Scientist: How does a small binder grip a surface that mixes charged side chains with exposed aromatic and aliphatic ones, many on loops? The target is an actinomycete 8-oxo-dGTP diphosphatase.

Target sequence: MTGRSVVAGVLVRDDRVLLGHRSPSRRWYPDVWDFPGGHVEPGEDGAAALARELREEVGVTPREAEPVLTVDDGDVHLVLYVVRAWDGDPRDLQPDEHDELRWVTAAELRGLRLAHPSYAGLVQRLVGPGPARDRAAAD

Starting minibinder: EPPLTEEQQRKGFQLAHFSDEEYDKAEALYEKHGLVNDEPDPSVFAYKLQKFLDEHRDEAAALGLLRPAQ

A model of the two together, with the target as the first chain:
């Protein structure tokens, strides 16, 4: 059955990841933080969709991307890619979609309203401190 | 502003990926059934709207919002 195929990029720089705040001008679901990304187009694979969306939304071209989490909730199939190297400087190129981009630590991220509950555990594993958090995030 | 519960996040997750046109269709369907959005927190309303769409899946599918029931 056809559903929504979505990709998103977790850009990692030092101990931080890049999040976008959904624009207050959106009628539905404003005020949540999400990773940059979007729908996979017909004829497009996930890596190609990710590169296109990152270029369109934040002006970067990933030099590498590794799938690190798959989320299936409702009719949405989301693949999250970690991106540790890219060309360009991240900036908000779609102000109708987001009104802020922010580099956040794992701790700061837990204080934000996130688009999906799995994001906190993932980011803790990618950039978080110490082994105690690894046990809480894994399983 | 309190964080969303895990259930609210999971239920609203699909709506985070709707276009504005899809939101318009979903809201129109909600209103067609005599329901009114009286929820001041839009993320809590997303939970109610997703539940409503699931309960009316055939109509939602006819509008392209959800997969047909199986």
């Amino acid at each position: 059955m056809t559903g929504r195929s979505v990709v998103a990029g977790v850009l990692v720089r030092d101990d931080r990841v890049l999040l976008g705040h959904r624009s207050p001008s959106r009628r539905w679901y404003p005020d949540v933080w999400d990773f940059p990304g979007g729908h996979v187009e017909p004829g497009e694979d996930g890596a190609a969709a990710l590169a296109r969306e990152l270029r369109e939304e934040v002006g970067v071209t990933p030099r590498e991307a590794e799938p690190v989490l798959t989320v299936d909730d409702g009719d949405v199939h989301l693949v999250l890619y970690v991106v540790r190297a890219w060309d360009g400087d991240p900036r908000d190129l779609q102000p109708d979609e987001h009104d802020e981009l922010r580099w956040v630590t794992a701790a700061e991220l837990r204080g934000l309203r996130l688009a999906h509950p799995s994001y906190a555990g993932l980011v803790q594993r990618l950039v978080g401190p110490g082994p105690a958090r690894d046990r809480a995030a894994a399983d | 502003e309190p964080p969303l519960t895990e259930e609210q996040q999971r239920k609203g997750f699909q709506l985070a990926h709707f276009s504005d046109e899809e939101y318009d269709k979903a809201e129109a369907l909600y209103e067609k059934h005599g329901l009114v959005n009286d929820e001041p927190d839009p993320s809590v309303f997303a939970y109610k709207l997703q539940k409503f769409l699931d309960e009316h899946r055939d109509e939602a599918a006819a509008l392209g919002l959800l997969r047909p029931a199986q």

Colleague: Every structure and binding outcome here is a computed prediction, with nothing measured.

Scientist: Binder H17 touches target V6 and V76, and its backbone hydrogen-bonds to H39. Would you estimate that the substitution H17I strengthens, weakens or preserves binding?

Colleague: Preserves it, by this estimate, though isoleucine's placement is uncertain. The starting design remains our baseline.

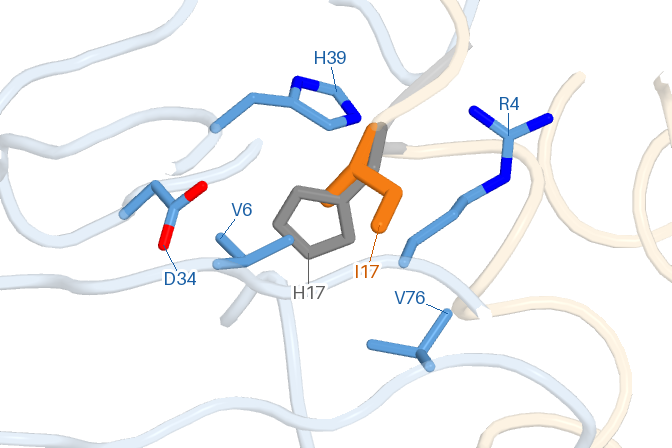
H17I, with the old side chain gray, the new one orange, and target residues including V6, H39 and V76 blue. Dashes in these pictures mark polar contacts in a single prediction; the text counts only contacts that most of the models share.

Scientist: Binder R10 touches target P117 and salt-bridges D73. Should R10K bind worse than the baseline?

Colleague: No, it should bind better, and becomes the baseline. Lysine keeps both neighbors without the salt bridge. Binder Q9 gains target H116, and binder Q14 moves from target D75 to D73, so the shorter side chain may help its helix settle.

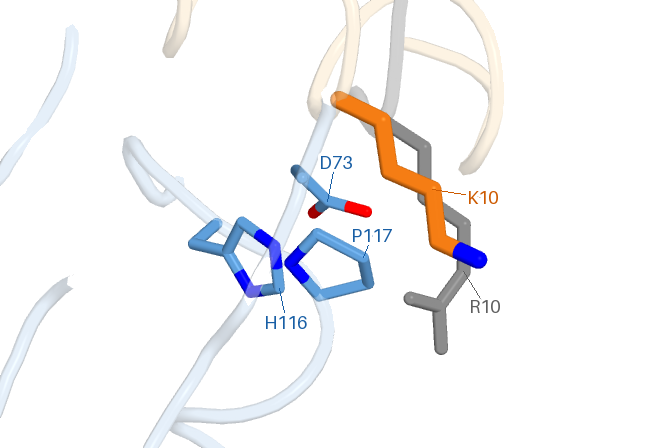
R10K beside target D73, H116 and P117.

Scientist: Binder E22 salt-bridges target R4, while binder Y23 lies against target R27 and W28. Rate E22Q+Y23F.

Colleague: Very harmful, the prediction says, with no reliable placement. Removing the charge facing R4 is a plausible cause, but the substitutions aren't separated.

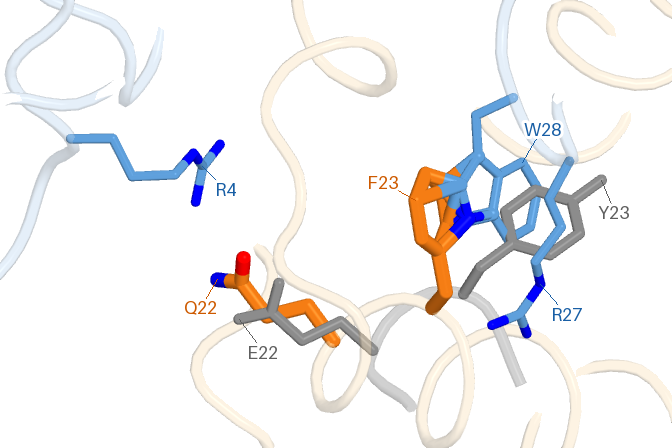
E22Q+Y23F beside target R4, R27 and W28.

Scientist: Binder L15 hydrogen-bonds through its backbone to target W28. What is your estimate for L15F?

Colleague: It greatly weakens predicted binding. The geometry is unresolved, though a bulky ring might crowd W28.

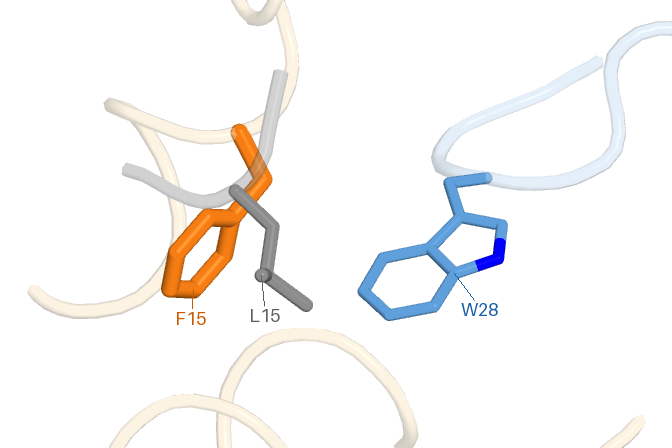
L15F beside target W28.

Scientist: Binder S43 touches target Y29 and hydrogen-bonds to the backbone of P30. Should S43Q bind worse?

Colleague: Yes, it is predicted to be worse than the baseline. Its contacts are uncertain, but glutamine may be too long to reproduce serine's bond.

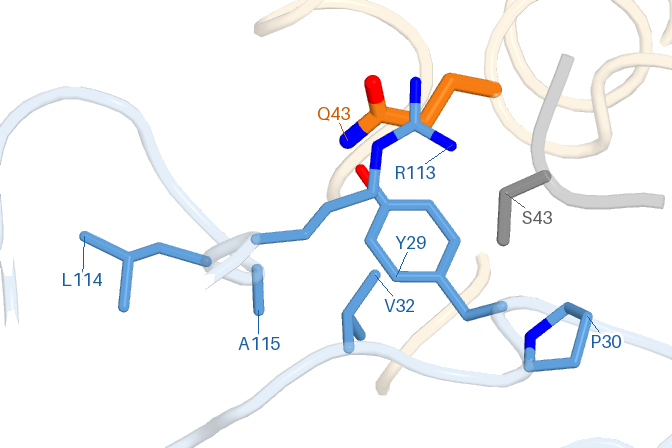
S43Q near target Y29, P30 and V32.

Scientist: Binder D41 salt-bridges target R113, and binder L66 grazes target D75. Rate D41H+L66Y.

Colleague: Most likely very harmful, and no dependable complex emerges. Losing the salt bridge could explain it, although tyrosine may contribute.

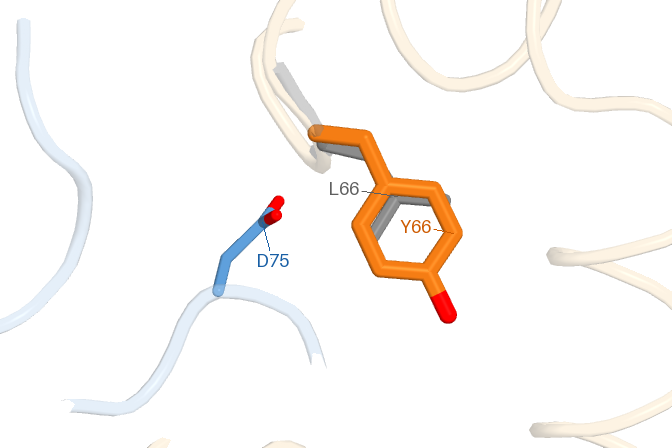
L66Y near target D75, with the variant laid onto the earlier design's pose.

Scientist: Binder D20 pairs with target R27 and touches W28, while binder E22 pairs with target R4. How would D20H+E22D affect binding?

Colleague: It weakens it sharply, by this estimate, leaving the arrangement unclear. Removing one acid and shortening another may compromise both arginine pairings.

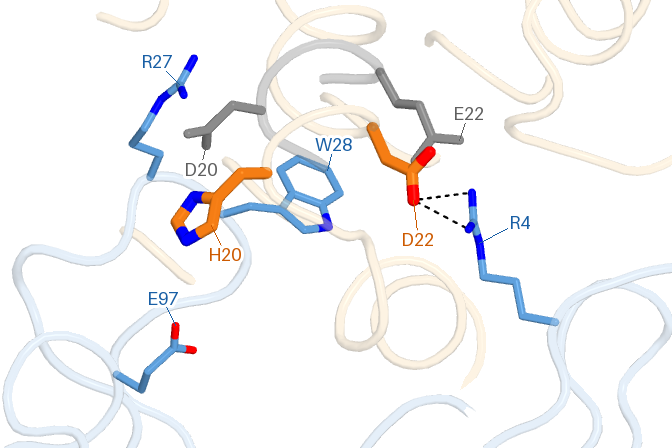
D20H+E22D near target R4, R27, W28 and E97.

Scientist: Binder Q9 hydrogen-bonds to target Y29 and L114 and touches H116 and P117. Binder R67 salt-bridges target D75 and contacts T2 and G74. Should Q9F+R67H bind worse?

Colleague: Yes, far worse in the prediction, without trustworthy contacts. Phenylalanine lacks glutamine's amide, and histidine is shorter than arginine and mostly neutral, so either could be responsible.

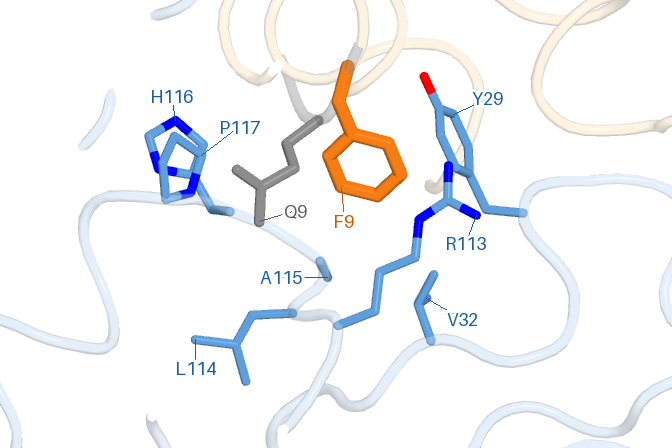
Q9F near target Y29, L114, H116 and P117.

Scientist: Binder G12 only brushes target Y29, and binder Y23 rests on target R27 and W28. Rate G12V+Y23L.

Colleague: Harmful, most likely. With the pose in doubt, I can only suggest that valine crowds Y29 or that leucine covers W28 less well than a flat ring.

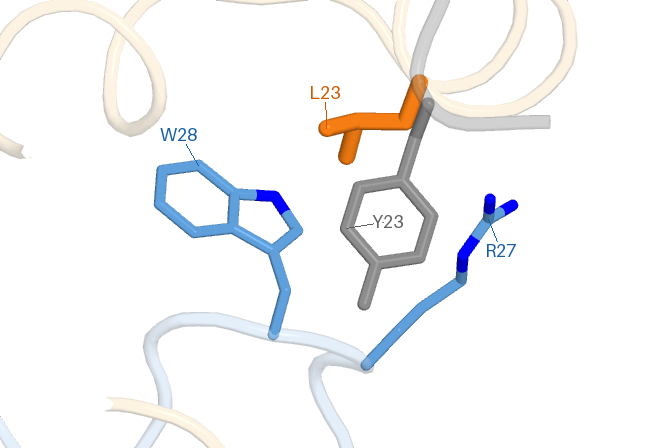
Y23L beside target R27 and W28.

Scientist: In the baseline, binder H17 touches target V6 and V76, with its backbone bonded to R4. Does H17Q strengthen, weaken or preserve binding?

Colleague: Strengthens it greatly, by this estimate, so it carries forward. Glutamine lies against target R4 and V6, and its backbone bonds to H39. A flexible polar side chain may fit better than a ring or branched isoleucine, though the contacts hardly explain so large a gain. Binder K10 even loses target D73, and binder D54 approaches the like-charged target D75.

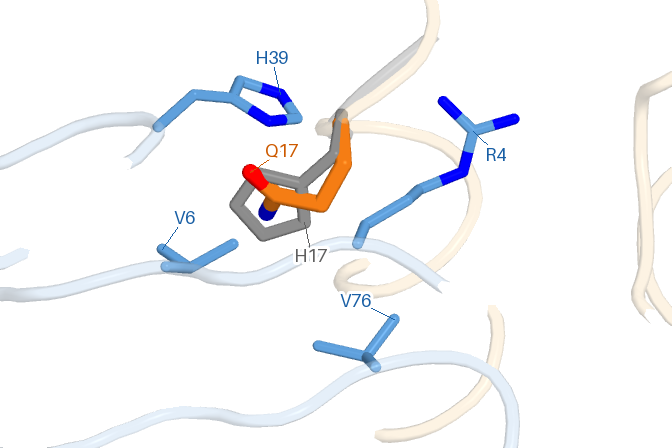
H17Q among target R4, V6, H39 and V76.

Scientist: Binder L15 now rests on target W28, and binder D41 still pairs with target R113. Should L15K+D41E bind worse?

Colleague: Yes, it is expected to bind far worse. The binder shifts, neither new residue holds a steady contact, and binder S43 loses its bond to target P30. Hydrophobic cover, the acid's reach, or both may matter.

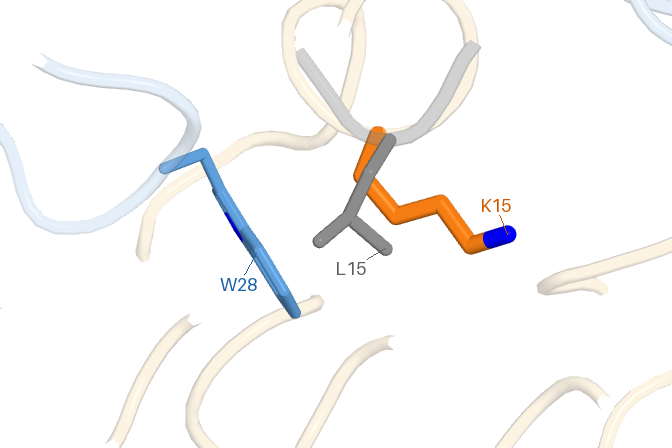
L15K near target W28.

Scientist: Binder E1 touches target R113, and binder Y23 still meets target R27 and W28. Rate E1K+Y23F.

Colleague: Beneficial, most likely, and both join the baseline. Lysine salt-bridges target D31 despite lying near positive R113, while phenylalanine keeps the ring's contacts. Binder R67 also regains its bridge to target D75. Neither substitution earns sole credit, but the hydroxyl looks dispensable, which casts suspicion on E22Q in the earlier step.

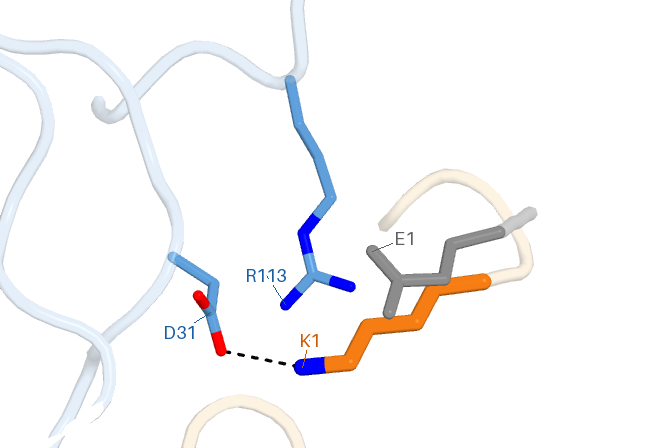
E1K beside target D31 and R113.

Scientist: Binder F13 nestles against target V76, L78, A115 and H116. What is your estimate for F13R?

Colleague: Much weaker predicted binding, with no settled pose. Arginine probably brings a charge into a largely hydrophobic patch that cannot compensate for lost water.

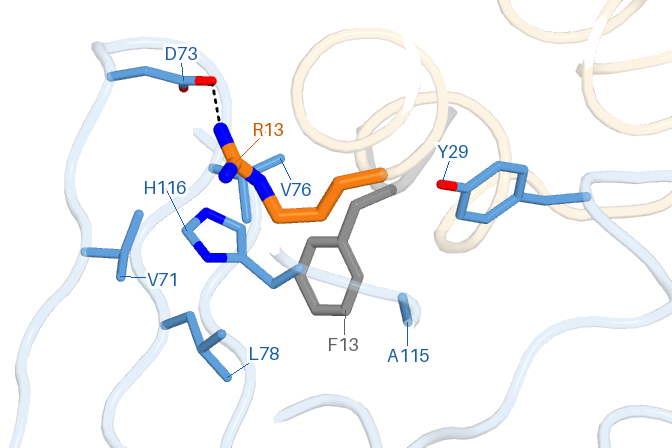
F13R among target V76, L78, A115 and H116.

Scientist: Binder G12 still just skims target Y29. Should G12N bind worse?

Colleague: Yes, worse than the baseline, as modelled. Asparagine reaches Y29, but binder Q9 loses target Y29 and H116, and binder L4 loses target R113. Added bulk may nudge the helix away, which would also fit the valine variant.

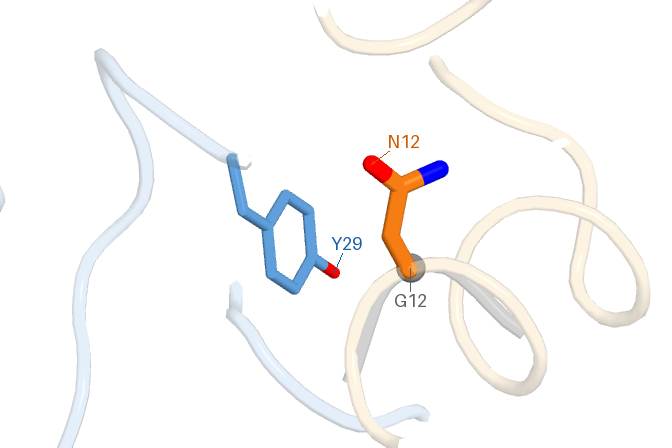
G12N beside target Y29.

Scientist: Binder A16 also sits against target Y29. Rate A16W.

Colleague: Most likely very harmful. Tryptophan reaches target V32 and A115 instead. Contacts appear elsewhere, but binder Q9, K10 and D20 lose theirs with target Y29, D73 and W28, respectively. The large ring seems to disturb the surrounding fit.

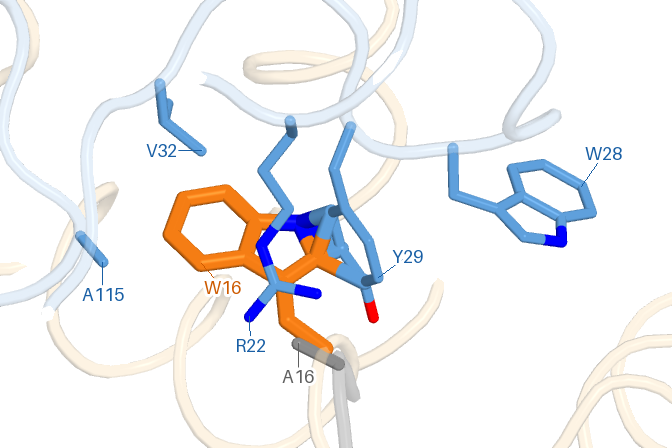
A16W near target Y29, V32 and A115.

Scientist: Binder Q9 bonds to the backbone of target L114, and binder S19 scarcely meets target W28. Does Q9T+S19T strengthen, weaken or preserve binding?

Colleague: Weakens it, by this estimate. Binder T9 touches target A115, H116 and P117 but loses the L114 bond, perhaps for lack of reach. Binder T19 makes no lasting contact and may share the blame.

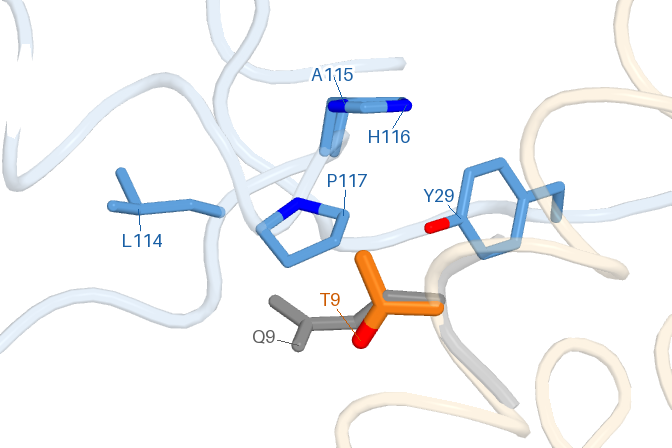
Q9T near target Y29, L114, A115, H116 and P117.

Scientist: Which design ranks highest overall?

Colleague: The one carrying E1K+R10K+H17Q+Y23F. It is predicted to bind far better than the start, with a confidently modelled interface.

Its sequence is: KPPLTEEQQKKGFQLAQFSDEEFDKAEALYEKHGLVNDEPDPSVFAYKLQKFLDEHRDEAAALGLLRPAQ

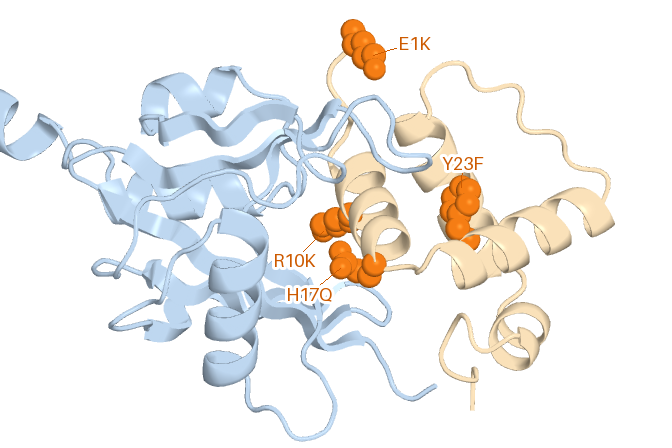
The final complex, with the target pale blue, the binder pale orange, and side chains that differ from the start as orange spheres.

Scientist: So what does this target want from a binder?

Colleague: On the binder's first helix, the predictions favor hydrophobic F13 against target V76 and L78, lysine at 10, and glutamines at 9 and 17. They prefer small residues at 12 and 16, facing target Y29, and leucine at 15 beside target W28. Elsewhere on the binder, they favor a short hydrogen-bonding serine at 43.

Paired substitutions suggest, less firmly, an aromatic ring at binder position 23 and complementary charges: binder D20, E22 and D41 near the target's arginines, and binder K1 and R67 facing target D31 and D75. The predictions argue against putting charge into the hydrophobic patch, removing or resizing those acids, and adding bulk near target W28 and Y29, even when it creates new contacts.